# Minibinder design against a Chloroflexota DinB-like domain-containing protein

Target sequence: MSVSEGACFAHILERLSHDVLFQLEDVPEADLNRHLELPETNTLFALATHLVGAAEYWVLVLVGQRQIARDRAAEFQAHGDFAVLKERYEGWLQAMHEVLDTLPDARLQEPVSGPTTYRYAPADRPLIARDALLHAVEHSALHLGHIQLTRQLLGLPVRG

Starting binder: MSEEQFLYFLMALIIYFFMARFFRIGRSGKPPTPEEREEIAEIIKMINEIDDMMDDDGDDERR

The predicted pose of the binder on its target:
């Protein structure tokens, strides 16, 4: 039996999500919500919230066709403790597996209705489910690195 | 590959290179120097610009 492409995406998305939790589990709540005195920076809590909010949209909404309301701007203002993040991420991973573990490979080439302002959209073909999944992986990895850099600015070492 | 896709690819490579550099700095256990902090801040500005181009929530309620 061959491995589905959906299972491959699920594997890397799960690894990236666990890597985020690993980066944050040792951080006191005050540091999770600490604002740096640098322009255009975000708290660790907000970055983790934004990361999973985008993953939920691109995977669960666009590919999984679920009805989830997303407020991107509110993600950058979120605050809370690690337990809130962990619960959110565990729910995301369970839903992600429900979508991806049963996704037929043929669905990957089917169109999805991406946001109208998506600047990376292909110019001469429709956006397809594989694009949305690749985007979710790329975006999660970008913000994992963003979190690791933000840890350094806060005086916390890179873990792992 | 379109010109826009090529530019985005180049931006991703630049970000990857700088992240790899700062992974090595973080492993040293030393806090970043003032110069390194400035470099990290510039990388974060590029990440924010990429995020604005990459991710939209699709929930703008059609203006």

All structures and effects on binding were computed predictions, not measurements.

## The Asp51–Asp56 segment and neighbouring helices

Round 1 put asparagine in place of the binder's Asp56, and predicted affinity held steady. This loop residue traded a hydrogen bond to target Thr117 for glancing contacts, suggesting that the bond was dispensable. The starting design remained the reference for comparison.

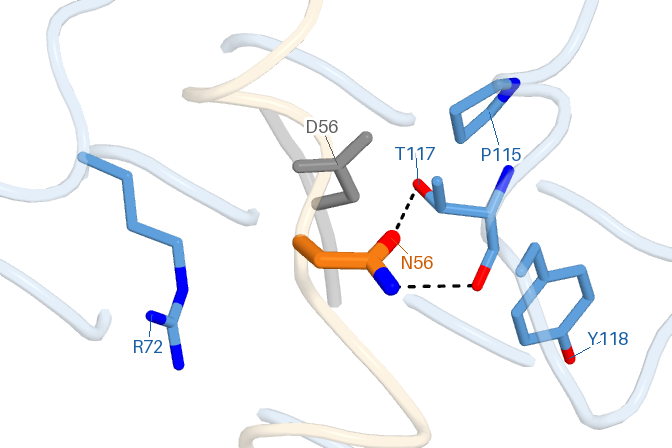
Asparagine (orange) in place of Asp56 (gray), with target Arg72, Thr117 and Tyr118 (blue). Throughout, dashed lines are the polar contacts of just the one model drawn; the text goes by what most predictions agree on, which may be fewer bonds.

Round 2 combined histidine in place of Tyr8 with serine in place of Asp51, with little expected effect. His8, in the binder's first helix, only grazed the target. In the second helix, Asp51 had hydrogen-bonded to target His50, His139 and His143 and formed a salt bridge with Arg72; serine kept only the His143 bond. The contacts did not explain why this was tolerated.

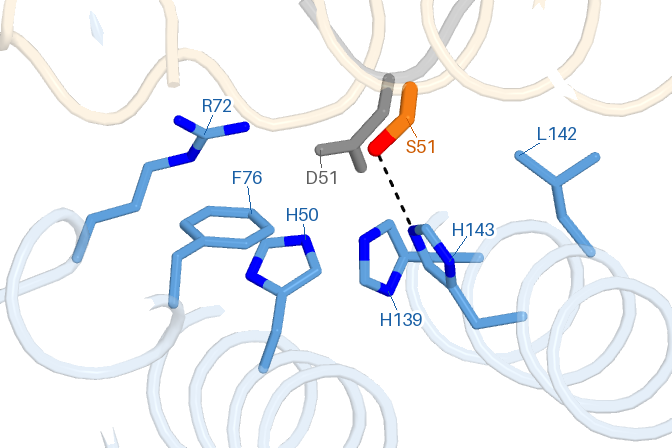
Serine in place of Asp51, with target His50, Arg72, His139 and His143.

With phenylalanine in place of Tyr8, round 3 left predicted affinity about level. The ring settled against target Tyr120 and Glu138, where tyrosine had made no stable contact, but this apparently added little.

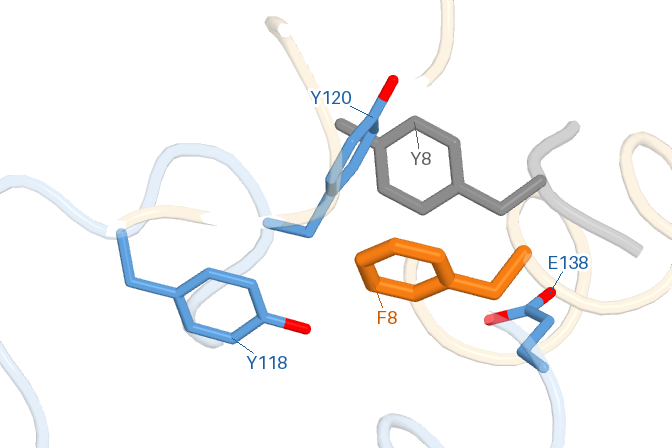
Phenylalanine in place of Tyr8 near target Tyr120 and Glu138, with the old binder overlaid on the new pose.

Round 4 introduced valine in place of both Ile40 and Ile47, leucine in place of Ile44 and glycine in place of Asp55. Predicted affinity fell, and the binder could not be placed reliably. The isoleucines had covered target Leu142, His146, Leu149 and Leu153, while Asp55 had bonded to target Trp58, Arg70 and Arg72. Poorer hydrophobic fit or lost charge pairing could each have been responsible.

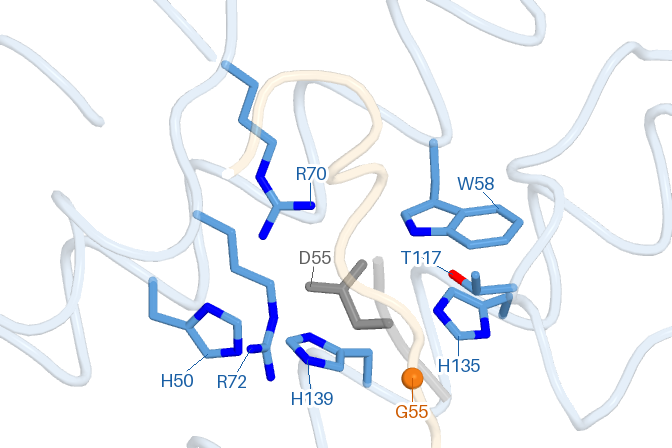
Glycine in place of Asp55, overlaid on the earlier pose, with target Trp58, Arg70 and Arg72.

In round 5, arginine in place of Lys45 and asparagine in place of Met54 were expected to make little difference. Arg45 leaned more fully on target Glu40. At the end of the second helix, Asn54 kept methionine's contacts with target Tyr120 and His135 but exchanged Glu138 and His139 for Tyr118.

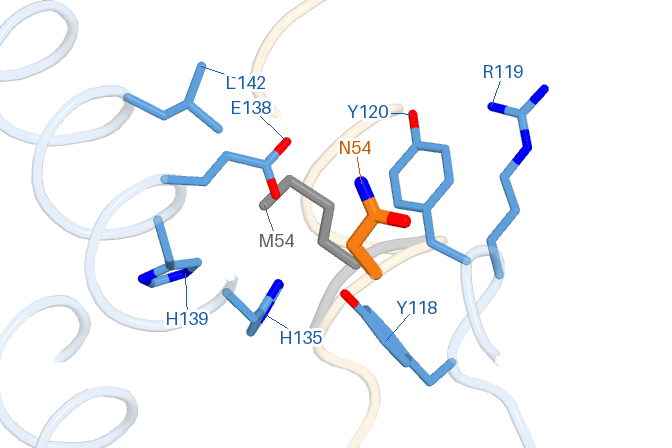
Asparagine in place of Met54, with target Tyr118, Tyr120 and His135.

Round 6 paired isoleucine in place of Met54 with asparagine in place of Asp56, and predicted affinity hardly moved. Isoleucine, also hydrophobic, met the same target residues as methionine. Asn56 lost the bond to target Thr117, while binder Glu4 gained a salt bridge to target Arg119.

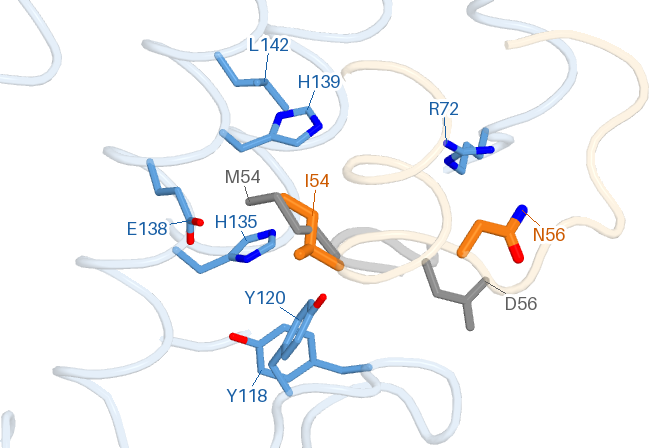
Isoleucine in place of Met54 and asparagine in place of Asp56, with target Arg72, Tyr120 and His135.

Glutamine in place of Met54, in round 7, was predicted to be neutral. It rested against target Tyr118 and His135, and neighbouring Asp55 on the binder lost its bonds to target Trp58 and Arg70. Position 54 thus seemed to accept both polar and hydrophobic side chains.

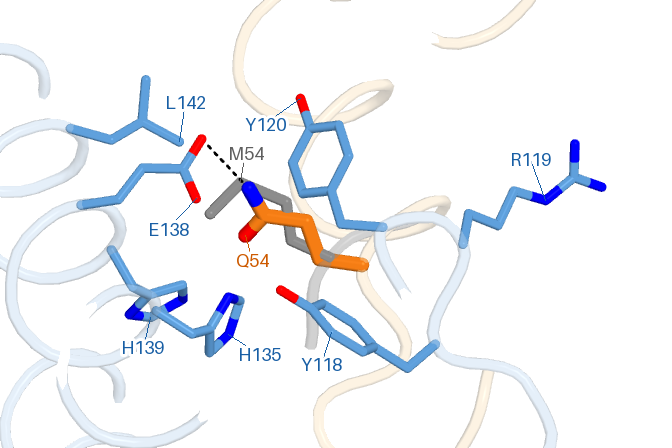
Glutamine in place of Met54, with target Tyr118 and His135.

Round 8 tried glutamate in place of Met53, with no appreciable change in predicted affinity. Glutamate still touched target Arg119 but formed no salt bridge despite the opposite charge. The backbone hydrogen bond to that arginine and the contact with target Tyr120 both disappeared.

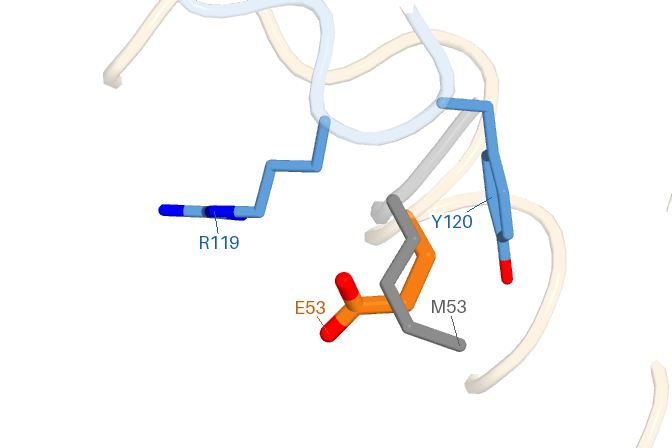
Glutamate in place of Met53, with target Arg119 and Tyr120.

## The target's Leu149 patch and histidine cluster

In round 9, leucine in place of Phe23 raised predicted affinity. Phenylalanine had found no lasting partner from this first-helix position, whereas leucine lay against target Gln148 and Leu149. Binder Met19 also reached Leu149 as Phe22 and Ile43 left it, so the smaller side chain may have let the helix sit more favorably. This design became the reference.

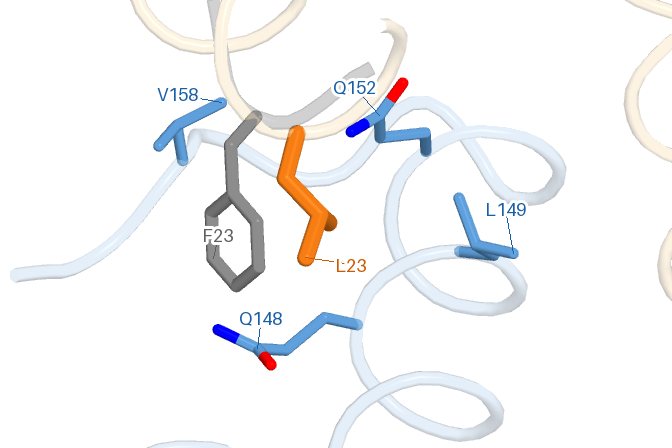
Leucine in place of Phe23, with target Gln148 and Leu149.

Round 10 tested serine in place of Asp51 alone, and it was expected to hurt. The bonds to target His50, His139 and Arg72 vanished, leaving only His143. A short, neutral side chain probably could not replace a carboxylate here, although round 2 suggested that the cost depended on the rest of the binder.

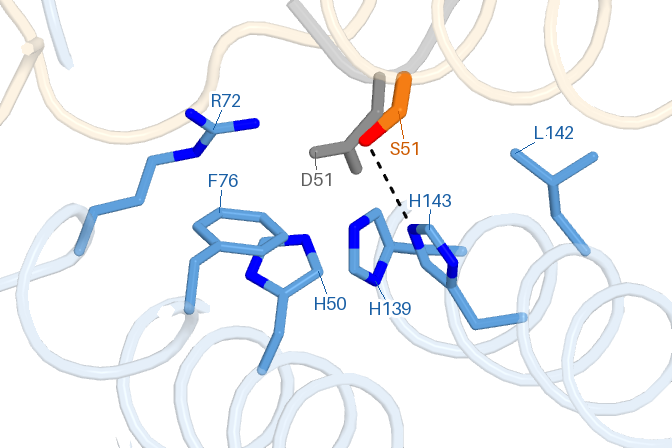
Serine in place of Asp51, with target His50, Arg72, His139 and His143.

Valine in place of Ile40 lowered predicted affinity in round 11. Valine kept the contact with target Leu153 and added Leu149, so lost local contact did not explain the result. The cause may have been rearranged packing along the first helix, where binder Met19 left target Gly145 and Leu149, and binder Leu23 left target Gln148.

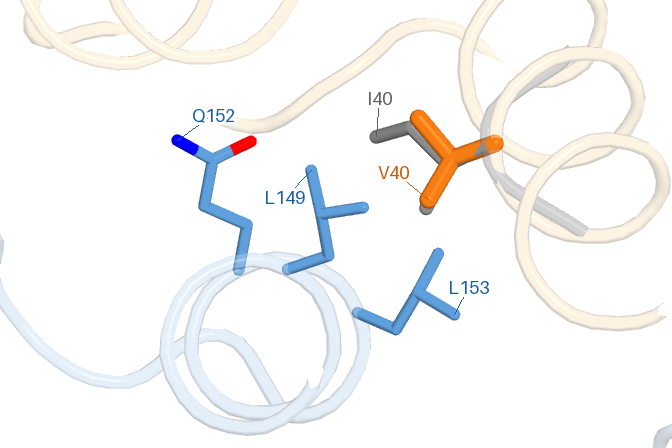
Valine in place of Ile40, with target Leu149, Gln152 and Leu153.

Round 12 brought aspartate in place of Glu4, tyrosine in place of Phe22, phenylalanine in place of Leu23 and asparagine in place of Asp56. Together they were expected to hurt. The shorter Asp4 lost the salt bridge to target Arg119, Tyr22 lost a backbone bond to target Gln152, and Asn56 stayed against target Thr117. Phe23 undid the substitution from round 9, a plausible contributor that was not isolated here.

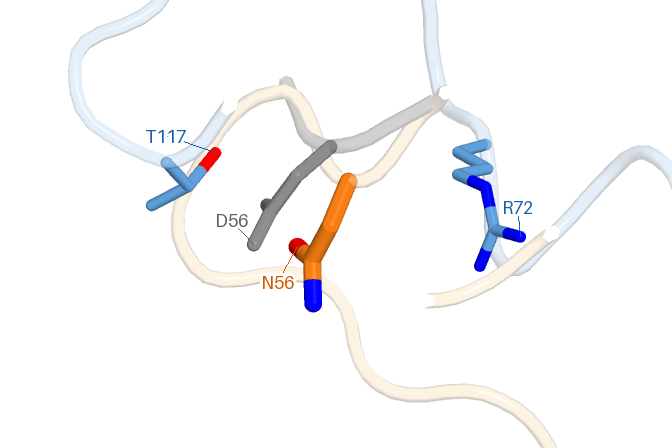
Asparagine in place of Asp56, with target Arg72 and Thr117.

## The connecting loop and the helix faces

With leucine in place of Pro32 and isoleucine in place of Met54, predicted affinity rose in round 13. Proline, in the loop between the helices, had only brushed target Gln152; leucine reached both Gln152 and Leu153. Ile54 touched target His135 and His139 and made a backbone bond to the former. The neutral round 6 hinted that Leu32 mattered more, but neither substitution was tested alone. Both entered the reference.

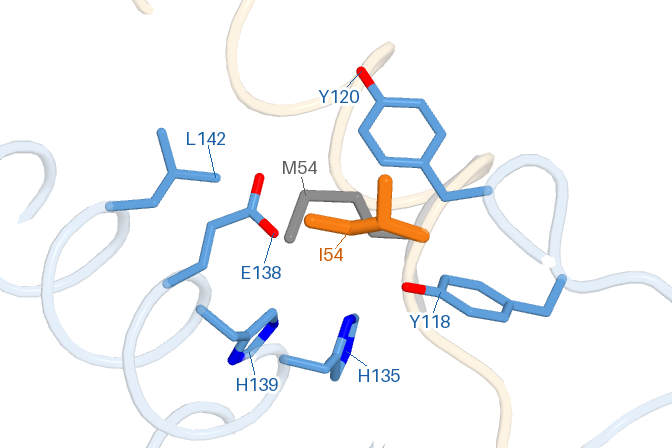
Isoleucine in place of Met54, with target Tyr120, His135 and His139.

Round 14 put glutamate in place of Gln5, methionine in place of Ala12, alanine in place of Leu13 and leucine in place of Ala41. Predicted affinity rose sharply. Met12 reached target Leu142 and Leu41 reached target Leu38, where the small alanines had made no stable contact. Extra hydrophobic burial from both helices was the likeliest explanation, though indirect effects from positions 5 and 13, which stayed off the target, could not be excluded. All four were carried into the new reference.

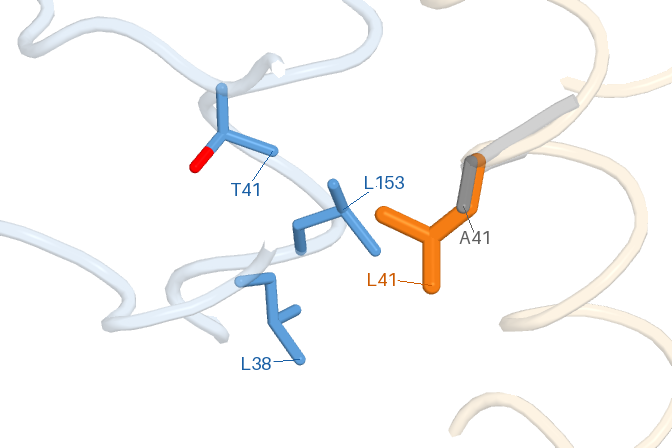
Leucine in place of Ala41, with target Leu38, Thr41 and Leu153.

In round 15, the second helix received threonine in place of Arg37, phenylalanine in place of Ile40, tyrosine in place of Ile43 and glutamate in place of Asp52. Predicted affinity fell steeply. Thr37 lost the hydrogen bond to the backbone of target Leu153, Tyr43 scarcely reached target Leu149, and Glu52 lost the salt bridge to target Arg72 despite keeping its charge. Phe40 added contact with target Leu38, but binder Met12 and Leu32 lost their partners, perhaps because the bulkier rings shifted the helices.

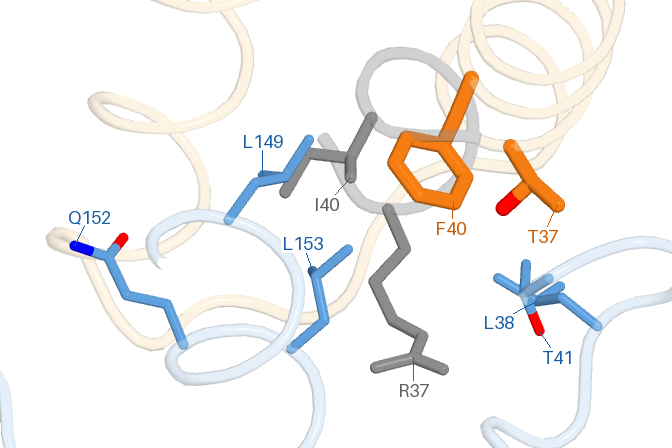
Phenylalanine in place of Ile40 and threonine in place of Arg37, with target Leu38, Leu149 and Leu153.

## The histidine cluster and the binder's acidic loop

Round 16 returned to serine in place of Asp51, and predicted affinity fell below that of the reference. Serine hydrogen-bonded to target His50, Arg72 and His143 this time, but lacked the salt bridge and the His139 bond. Binder Met53, Asp55 and Asp56 also lost hydrogen bonds, suggesting that aspartate helped position the segment after it.

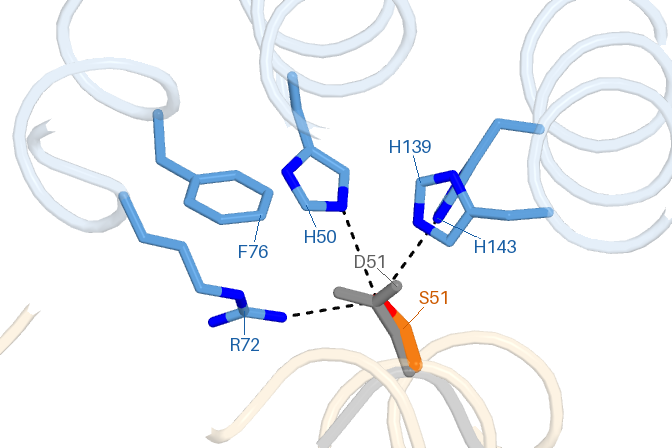
Serine in place of Asp51, with target His50, Arg72, His139 and His143.

Serine in place of Asp51 together with asparagine in place of Asp56 was expected to hurt in round 17. Serine bonded as in the previous round, while Asn56 gave up target Arg70 and Pro115 and held Thr117 through its own backbone. Losing the carboxylate at position 51 may have been enough to account for the decline.

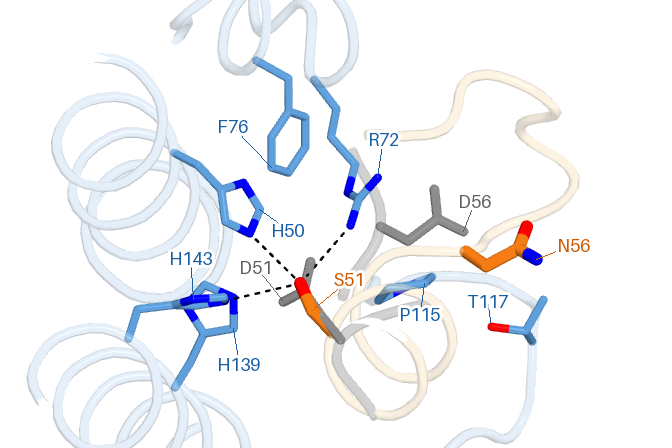
Serine in place of Asp51 and asparagine in place of Asp56, with target His50, Arg72, Thr117 and His143.

Round 18 combined tyrosine in place of Arg27, isoleucine in place of Leu32, alanine in place of Asp51 and serine in place of Asp56. The set was expected to hurt greatly. Tyr27 kept the bond to target Gly160, but Ile32 only skimmed target Gln152, and Ser56 made just a backbone bond to target Thr117. Ala51, with no polar side chain, lost every bond to the target's histidines and Arg72, probably a major part of the combined cost.

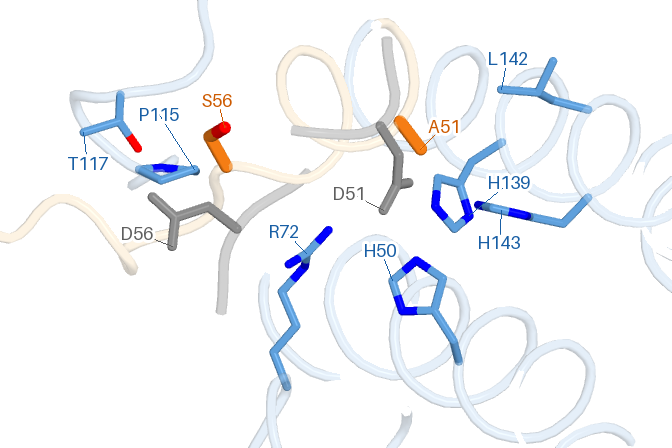
Alanine in place of Asp51 and serine in place of Asp56, with target His50, Arg72, Thr117, His139 and His143.

## The whole interface

The round 14 design was the best overall, with a confidently modelled interface and predicted affinity far above the start. It carried the new residues Glu5, Met12, Ala13, Leu23, Leu32, Leu41 and Ile54.

Final binder: MSEEEFLYFLMMAIIYFFMARFLRIGRSGKPLTPEEREEILEIIKMINEIDDMIDDDGDDERR

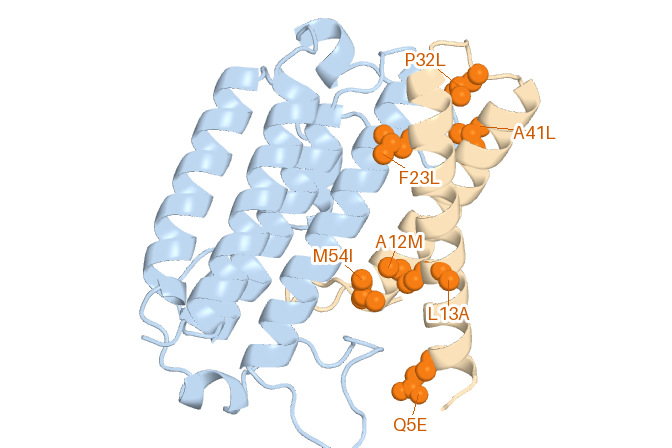
The final complex, with the target pale blue, the binder pale orange and side chains that differ from the start as orange spheres.

The predictions favored broad hydrophobic coverage of target Leu38, Leu142, His146, Leu149 and Leu153. The binder supplied much of it through methionine at 12 and 19, leucine at 41, and isoleucine at 15, 40, 43, 44 and 47, with Leu32 beside target Gln152. Leucine was preferred to phenylalanine at binder position 23, although its direct contacts did not persist in the final model.

On the polar side, the predictions favored binder Asp51 facing target His50, His139, His143 and Arg72. Every reference also kept Asp52 and Asp55, which paired with the target's arginines, and Arg37, which reached the backbone of target Leu153. Binder positions 8, 53, 54 and 56 tolerated change in the starting design.

The clearest substitutions to avoid were valine at 40 and a small neutral residue at 51 in the improved designs. Aromatic rings at 40 and 43, threonine at 37, glutamate at 52 and glycine at 55 were also suspect, but each was predicted to hurt only as part of a group.